# Side-chain replacements in an antibody Fv designed against YffB

Target, the alphaproteobacterial protein YffB: MVTLYGIKNCDTMKKAWSWLDAHEISYTFHDYRVSGIDKPKLEAWCRELGWEKVLNKGSTTFRELPEADRQGLDEKKAIALMLAQPTMIKRPVLDLGDRRILAFKPDVYAAAFSRAR

Starting Fv: VH: QVQLVQSGAEVKKPGSSVKVSCKASGYDFEFDVLHWVRQAPGQGLEWMGIILVIIDEIYYNQRFKGRVTITADESTSTAYMELSSLRSEDTAVYYCARHEKGKTRIEYWGQGTLVTVSS VL: DIVMTQTPLSLSVTPGQPASISCRSSQSLVNVLGRTNLHWYLQKPGQSPQLLIYKVSNRFSGVPDRFSGSGSGTDFTLKISRVEAEDVGVYYCMQVLEFPRTFGQGTKLEIK

Here is the predicted structure of the unmutated complex.
């Protein structure tokens, strides 16, 4: 089961969709803005990948937070911020079932779906 | 409604080039994944290549050995396939074809463009 | 390149009788996710190809249930349980595991 998480109308999402379609990789799209994100799932991602990698500090949403909200970040606070405003979650997130891949790079996706020799 | 409308039939001389257009409508061309497939008279289907429009990535069938060039123009929602150094065996109907957005298989085909190569 | 071999290349079938078309690939079409990347297309006379079956056994929308696909690894079969006049045309299998995409040679189905 392959699930692609993110938001609509984002260039990196469009690139990921196009790549998956062209390579005949079936997936389900999960739109953060439509369905939010499940707290246990986000907690699991942070345990797997580290909250620092899952939180998109480069997003406009994060940079526009009050300074008090940006200080003293830890896993608990990062998860609370991302649940409240899912646009602060890295996108896309490619969920392969056994692991997650953050962001889209064609060579990374190609390696993830390559057959072993 | 999704449509792929291809340019009209062409008659070409050996050694020349042909450029077939495929105009898309009824969907967002930017996200498009377009294939080119040809079929010589009385013969089977032969895959020529694919373009991932938004990434500007193109994969060619090496059987054509650099004679095929696939491009897209987002401003006109049109894909192009150019075949150079034409030979009589390049006489064929040329199809463009696309995936439905979010689907991993070709579901829509253009009407085809007959290219005849003769002296 | 993955070679796709279809048999037979031509079929002549009495209406109401079954038909079976075989497709064999030169290597396994199973991807790393365990999905098998094989589609079937029909090209009716004078028309562009149309999708019949995707991923071995899934009928595309609007395709009658008399069409079925099966197979695994390298051996695949398209079956028509009762052939009708509208089924006339050329049937192609297509591998979509890797580039270049490749088709079988086609199987021409005619009515006796």
């Amino acid at each position: 089961m392959v699930t692609l998480y993110g938001i609509k109308n984002c260039d990196t999402m469009k690139k990921a969709w196009s790549w998956l379609d062209a390579h005949e990789i079936s997936y389900t799209f999960h739109d953060y803005r439509v369905s939010g994100i499940d707290k246990p799932k986000l907690e699991a991602w942070c345990r797997e990948l580290g909250w620092e990698k899952v939180l998109n500090k480069g997003s406009t949403t994060f940079r526009e937070l009050p300074e008090a909200d940006r200080q003293g970040l830890d896993e608990k606070k990062a998860i609370a911020l991302m649940l409240a405003q899912p646009t602060m979650i890295k996108r896309p997130v490619l969920d392969l079932g056994d692991r997650r891949i953050l962001a889209f790079k064609p060579d990374v996706y190609a390696a993830a779906f390559s057959r072993a020799r | 409604q999704v449509q792929l409308v291809q340019s009209g039939a062409e008659v070409k001389k050996p050694g020349s080039s042909v450029k077939v257009s495929c105009k898309a409508s009824g969907y967002d061309f930017e996200f498009d994944v377009l294939h080119w497939v040809r079929q010589a008279p009385g013969q089977g289907l032969e895959w020529m290549g694919i373009i991932l429009v938004i990434i500007d990535e193109i994969y060619y069938n090496q059987r054509f050995k650099g004679r095929v060039t696939i491009t897209a123009d987002e401003s006109t929602s049109t894909a192009y396939m150019e075949l150079s150094s034409l030979r009589s065996e390049d006489t064929a109907v040329y199809y463009c074809a696309r995936h439905e957005k979010g689907k991993t298989r070709i579901e829509y085909w253009g009407q085809g463009t007959l290219v005849t190569v003769s002296s | 390149d993955i070679v796709m071999t279809q048999t037979p290349l031509s079929l002549s079938v009495t209406p109401g009788q079954p038909a079976s078309i075989s497709c064999r690939s030169s290597q396994s079409l199973v991807n790393v996710l365990g999905r098998t990347n094989l589609h079937w297309y029909l090209q009716k006379p004078g028309q562009s190809p149309q999708l019949l079956i995707y991923k071995v056994s899934n009928r595309f929308s609007g395709v009658p249930d008399r069409f079925s696909g099966s197979g695994s690894g390298t051996d695949f079969t398209l079956k028509i349980s009762r052939v009708e006049a509208e089924d006339v045309g050329v049937y192609y299998c297509m591998q979509v595991l890797e580039f270049p995409r490749t088709f079988g040679q086609g199987t021409k189905l005619e009515i006796k």

The site centers on a target helix that includes Lys14 through His23, followed by a loop carrying Glu24, Ile25 and Ser26. The heavy chain covers most of the helix. The light chain meets its far end, the loop and a neighboring patch formed by target Val2, Phe113 and Arg115.

Every structure and binding effect described here is a computational prediction, not a measurement. Residues are numbered sequentially along each chain, without an antibody numbering scheme. Each mutant is made from and compared with the best design so far, called the template.

## 1. Heavy-chain Thr104→Ala

In CDR-H3, heavy-chain Thr104 rests against target Glu24 and Ile25. Trimming it to alanine leaves computed binding about the same, and the template keeps threonine.

Alanine still reaches Glu24 but loses Ile25. This suggests that neither the threonine hydroxyl nor the Ile25 contact contributes much.

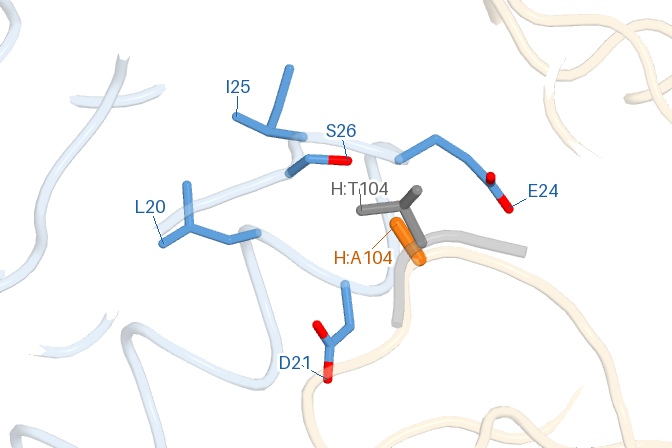
Heavy-chain Thr104→Ala, with the old side chain in gray, the new one in orange and target Leu20, Asp21, Glu24, Ile25 and Ser26 in blue. Dashes in these pictures mark polar contacts in a single prediction; the text goes by what most predictions agree on, which may be fewer bonds.

## 2. Light-chain Arg35→Glu

Light-chain Arg35, in CDR-L1, only grazes target Ser26. With glutamate in its place, computed binding goes up, and this mutant becomes the template.

Glu35 forms a hydrogen bond to Ser26, whose hydroxyl is a natural partner for a carboxylate. The replacement also reverses the charge, so the gain may reflect a preference for an acidic residue here more than that particular bond.

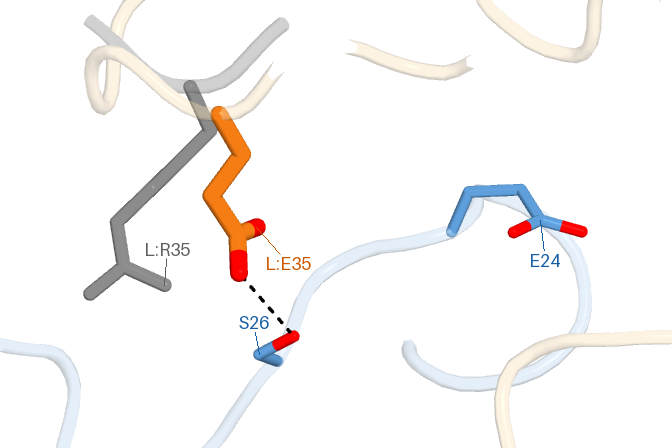
Light-chain Arg35→Glu beside target Glu24 and Ser26.

## 3. Heavy-chain Glu57→Val

Heavy-chain Glu57 sits in CDR-H2 and lies against target Pro106. Valine is computed to be unfavorable, so glutamate stays.

Val57 makes no lasting contact with the target. It is probably too short to reach the proline ring, which glutamate can meet with its longer, more flexible side chain. A charged residue can supply useful packing too.

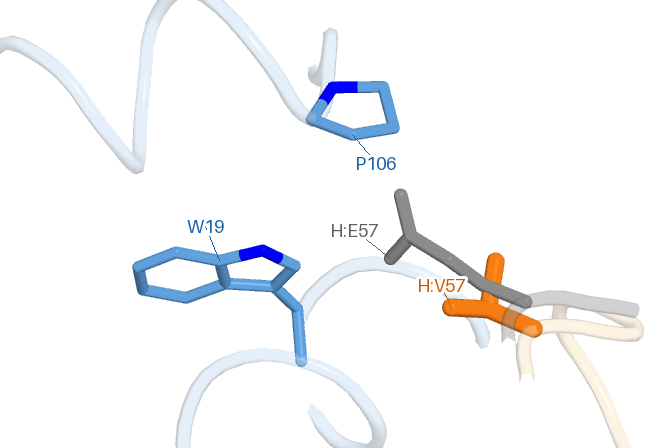
Heavy-chain Glu57→Val with target Trp19 and Pro106.

## 4. Light-chain Glu35→Leu

The template's light-chain Glu35 hydrogen-bonds to target Ser26. Computed binding goes down when leucine replaces it, and the mutant is dropped.

Leucine merely brushes Ser26. It is roughly the size of glutamate but has neither charge nor hydrogen-bonding groups, so this spot appears to favor the polar, acidic character over simple bulk.

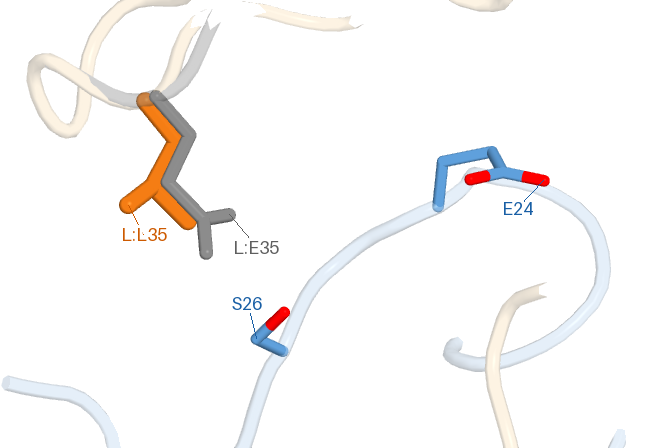
Light-chain Glu35→Leu near target Glu24 and Ser26.

## 5. Light-chain Val32→Ile

Light-chain Val32, in CDR-L1, contacts target Phe113 and Arg115. Isoleucine makes no clear difference to computed binding and is not carried forward.

Both contacts persist, while elsewhere a hydrogen bond from heavy-chain Tyr59 to target His23 is lost. The extra carbon finds no new partner, which may be why it adds nothing.

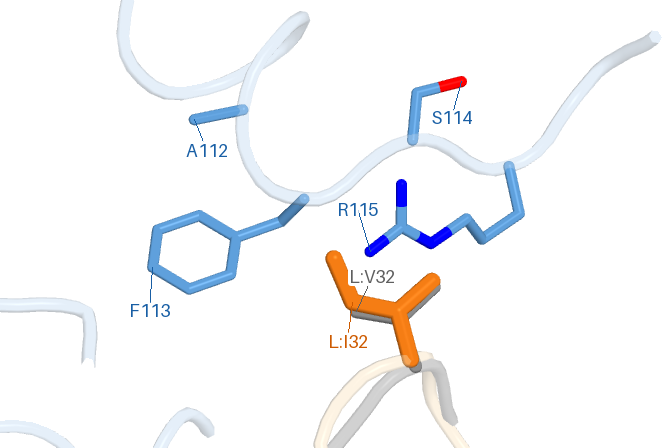
Light-chain Val32→Ile with target Ala112, Phe113, Ser114 and Arg115.

## 6. Heavy-chain Phe31→Leu

The ring of heavy-chain Phe31, in CDR-H1, leans on Lys14 and Trp17 of the target helix. Replacing it with leucine is computed to be favorable, and Leu31 enters the template.

Leucine keeps the Lys14 contact and gives up Trp17. A smaller aliphatic group may fit along the lysine's hydrocarbon stem more comfortably than a rigid ring does. Touching more residues does not necessarily mean fitting better.

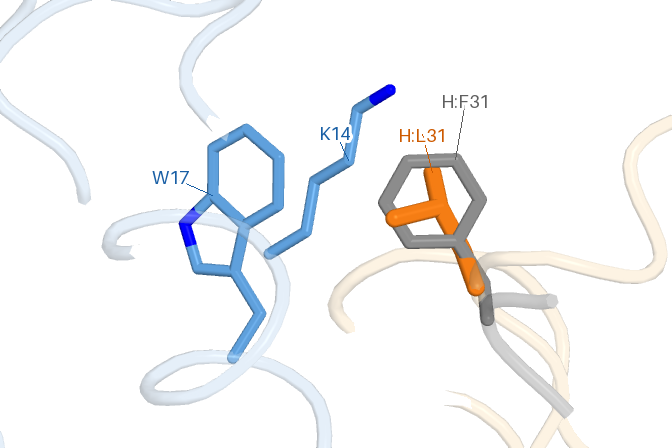
Heavy-chain Phe31→Leu beside target Lys14 and Trp17.

## 7. Heavy-chain Asp32→Leu

Next along CDR-H1, heavy-chain Asp32 has no consistent contact with the target. Computed binding goes up with leucine, and the replacement is kept.

Leu32 does not engage the target either, although heavy-chain Thr104 gains a contact with target Asp21. The contacts do not really explain this result. An indirect effect on loop shape or local charge is possible.

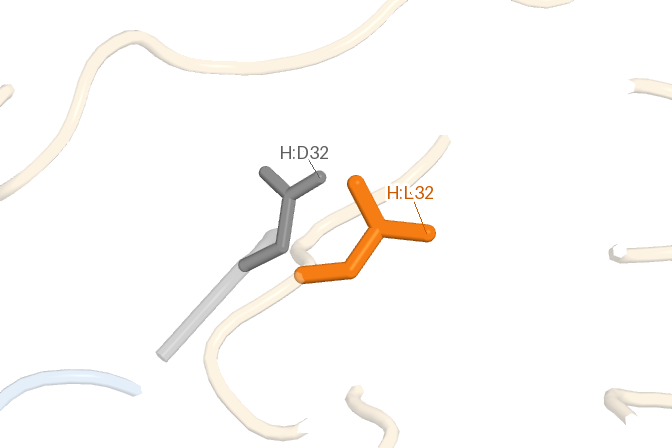
Heavy-chain Asp32→Leu, with no target residue close enough to be drawn.

## 8. Heavy-chain Tyr59→Phe

Heavy-chain Tyr59, in CDR-H2, sits against target His23. Removing its hydroxyl to give phenylalanine leaves computed binding essentially level, so the template retains tyrosine.

Phe59 preserves the His23 contact. The ring seems sufficient for this interaction, with little added by the hydroxyl.

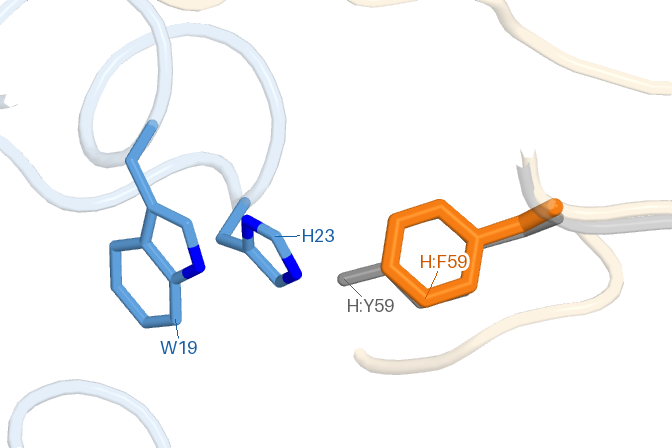
Heavy-chain Tyr59→Phe with target Trp19 and His23.

## 9. Heavy-chain Thr104→Ile

In the current template, heavy-chain Thr104 touches target Asp21 and Glu24. Isoleucine is computed to be about neutral and is set aside.

Ile104 holds on to Glu24 but not Asp21. As with alanine, a contact disappears at no evident cost, and added hydrophobic surface seems to earn nothing beside these acidic residues.

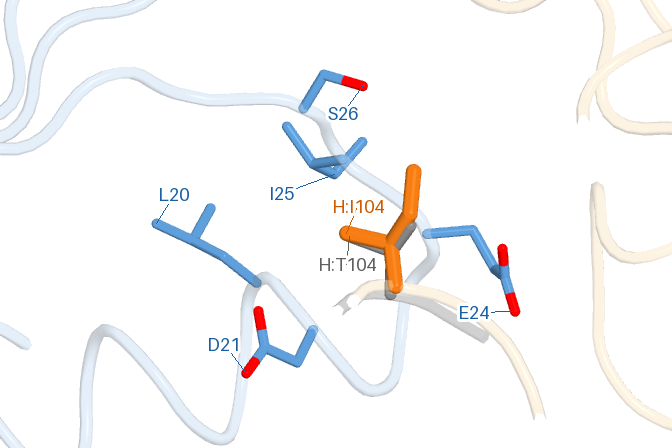
Heavy-chain Thr104→Ile near target Leu20, Asp21, Glu24, Ile25 and Ser26.

## 10. Heavy-chain Val33→Ile + Ile55→Val

Heavy-chain Val33, in CDR-H1, meets target Ser18 and Ala22, while heavy-chain Ile55, in CDR-H2, nestles against target Lys15, Trp19 and Phe104. The first replacement adds a carbon and the second removes one. Together they are computed to be favorable, and both join the template.

Ile33 keeps both of its partners and also reaches target Asp21, while Val55 retains the same neighbors as before. Elsewhere, heavy-chain His99 now touches target Ala22, and light-chain Asn37 hydrogen-bonds to the backbone of target Glu24. Redistributing the bulk may let the helix settle more snugly against both chains, but neither replacement is tested alone, so the credit belongs to the pair.

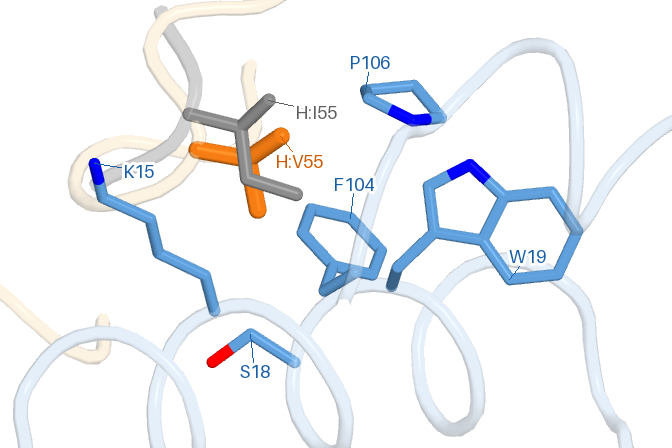
Heavy-chain Ile55→Val with target Lys15, Ser18, Trp19, Phe104 and Pro106.

## 11. Light-chain Glu35→Asp

Light-chain Glu35 now hydrogen-bonds to both the side chain and the backbone of target Ser26. Shortening it to aspartate hardly moves computed binding, and glutamate remains.

Asp35 loses those bonds and only skims Ser26. Since both acids perform alike, while arginine and leucine rank below glutamate, negative charge looks like a better explanation than the hydrogen bonds. The contacts reveal no positive partner that would account for this preference.

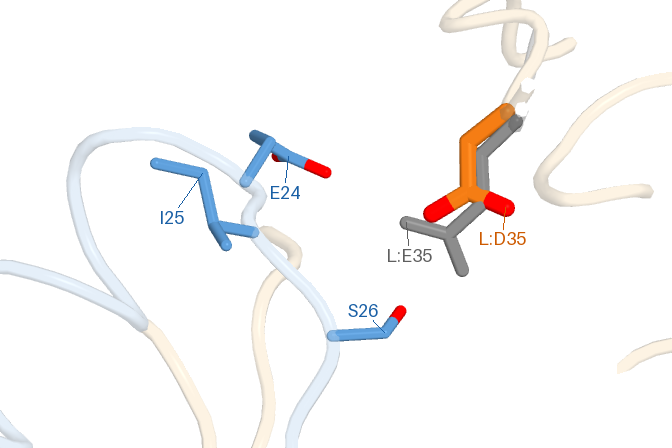
Light-chain Glu35→Asp beside target Glu24, Ile25 and Ser26.

## 12. Light-chain Val32→Thr

Light-chain Val32 lies against target Phe113 and Arg115, and threonine offers a similar shape with a hydroxyl in place of one methyl. Computed binding holds roughly steady, so the template is unchanged.

Thr32 keeps Arg115 and loses Phe113, while the backbone of light-chain Ser28 gains a hydrogen bond to Arg115. These changes may offset each other, or the position may simply tolerate various β-branched residues.

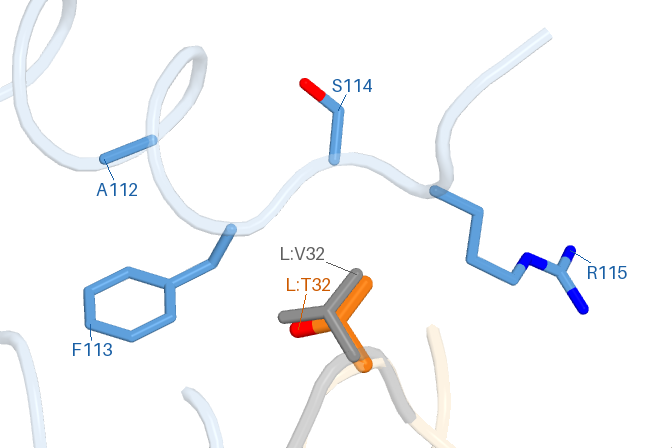
Light-chain Val32→Thr near target Ala112, Phe113, Ser114 and Arg115.

## 13. Heavy-chain Leu31→Tyr

Heavy-chain Leu31 rests on target Lys14. With tyrosine here, computed binding goes down, and the template keeps leucine.

Tyr31 contacts target Trp17 instead of Lys14, and heavy-chain His99 loses its contact with target Ala22. Both aromatic residues tried here reach Trp17, yet both rank below leucine. A plausible reading is that a ring is too bulky or rigid for the best fit against the helix.

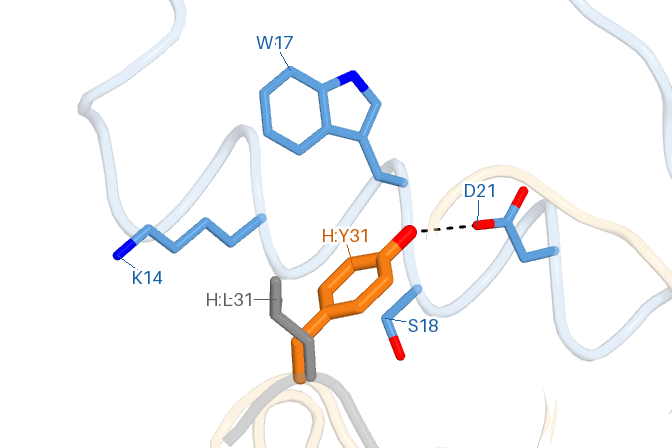
Heavy-chain Leu31→Tyr with target Lys14, Trp17, Ser18 and Asp21.

## 14. Heavy-chain Arg105→Tyr

Heavy-chain Arg105, in CDR-H3, makes only glancing contact with target Glu24. The tyrosine mutant is computed to bind about as well as the template and is not adopted.

Tyr105 is similarly peripheral to Glu24. Heavy-chain Tyr59 gains a hydrogen bond to target His23, while heavy-chain His99 loses contact with target Ala22. Despite their opposite charges, Arg105 and Glu24 form no salt bridge, which probably explains why the arginine is dispensable.

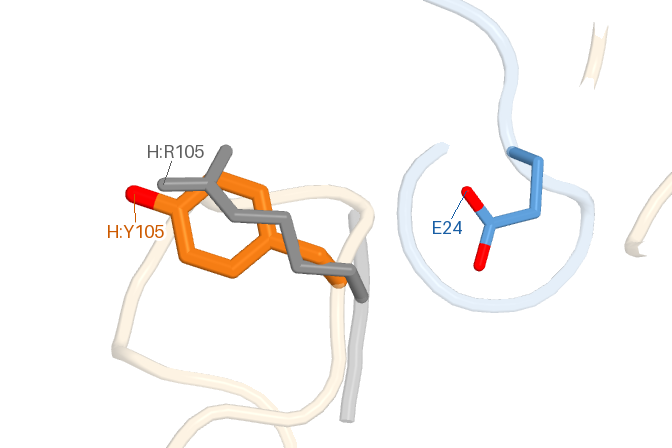
Heavy-chain Arg105→Tyr beside target Glu24.

## 15. Heavy-chain Thr104→Ser

Serine removes a methyl group from heavy-chain Thr104, which contacts target Asp21 and Glu24. There is no appreciable change in computed binding, and threonine stays.

Ser104 maintains both contacts. With alanine, isoleucine and serine each matching threonine, this position appears indifferent to modest changes in size and polarity.

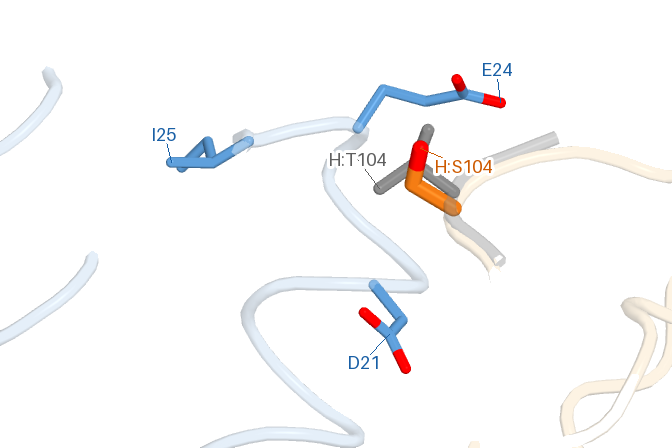
Heavy-chain Thr104→Ser with target Asp21, Glu24 and Ile25.

## 16. Heavy-chain Gly102→Leu

Heavy-chain Gly102, in CDR-H3, is just within reach of target Asp21. Giving it a leucine side chain is computed to be roughly neutral, so glycine is retained.

Leu102 lies against target Trp17, and its backbone hydrogen-bonds to Asp21. Target Arg115 also gains a hydrogen bond from the light-chain Ser28 backbone and a contact with light-chain Leu97. However, heavy-chain His99 loses target Ala22, and light-chain Asn37 loses its bond to the backbone of target Glu24. The interface seems to trade one set of interactions for another of similar value.

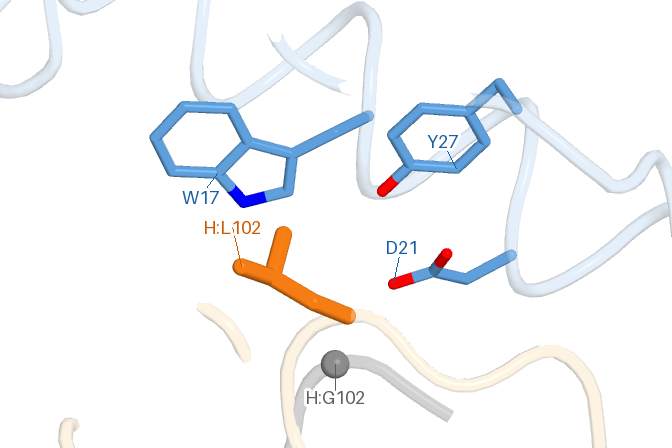
Heavy-chain Gly102→Leu near target Trp17, Asp21 and Tyr27.

## The final design

The best design overall is mutant 10, which carries light-chain Arg35→Glu and heavy-chain Phe31→Leu + Asp32→Leu + Val33→Ile + Ile55→Val. Its computed binding is far above that of the starting Fv, and its interface is predicted with confidence.

Final Fv: VH: QVQLVQSGAEVKKPGSSVKVSCKASGYDFELLILHWVRQAPGQGLEWMGIILVIVDEIYYNQRFKGRVTITADESTSTAYMELSSLRSEDTAVYYCARHEKGKTRIEYWGQGTLVTVSS VL: DIVMTQTPLSLSVTPGQPASISCRSSQSLVNVLGETNLHWYLQKPGQSPQLLIYKVSNRFSGVPDRFSGSGSGTDFTLKISRVEAEDVGVYYCMQVLEFPRTFGQGTKLEIK

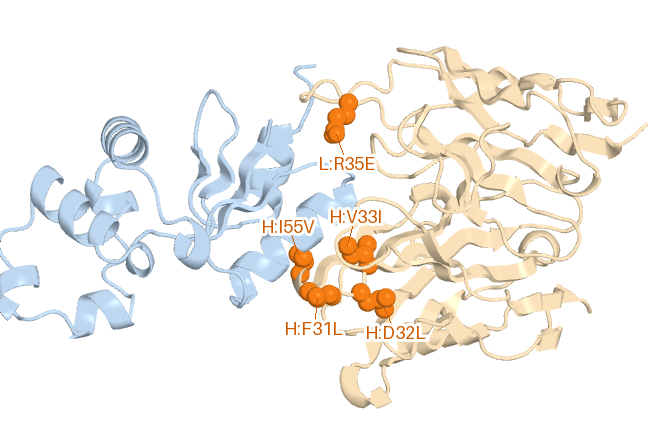
The whole final complex, with the target in pale blue, the binder in pale orange and the side chains that differ from the start as orange spheres.

## What YffB wants from a binder

Along the target helix, the predictions favor aliphatic side chains of well-matched size. Heavy-chain Leu31 sits on target Lys14, and the heavy-chain pair Ile33 and Val55 covers the stretch from Lys15 to Ala22. Leucine is also preferred to aspartate at heavy-chain position 32, apparently indirectly. At the edges, the predictions favor glutamate's reach at heavy-chain position 57, facing target Pro106, and an acidic residue at light-chain position 35, beside target Ser26. Either tyrosine or phenylalanine serves at heavy-chain position 59, against target His23.

Other modelled contacts come from positions that are never varied, so their individual worth is unknown. Heavy-chain Glu30 forms a salt bridge with target Lys14, though it also lies near the like-charged Asp11. Heavy-chain Leu52 and Ile54 and light-chain Leu33, Val96 and Phe99 add hydrophobic packing. Light-chain Asn37 and His39 hydrogen-bond to target Glu24, and light-chain Arg101 to the backbone of target Ala22.

The predictions argue against phenylalanine or tyrosine at heavy-chain position 31, valine at heavy-chain position 57, and arginine or leucine at light-chain position 35. Heavy-chain positions 102, 104 and 105 and light-chain position 32 accept the replacements tried with no computed gain, even where new contacts appear.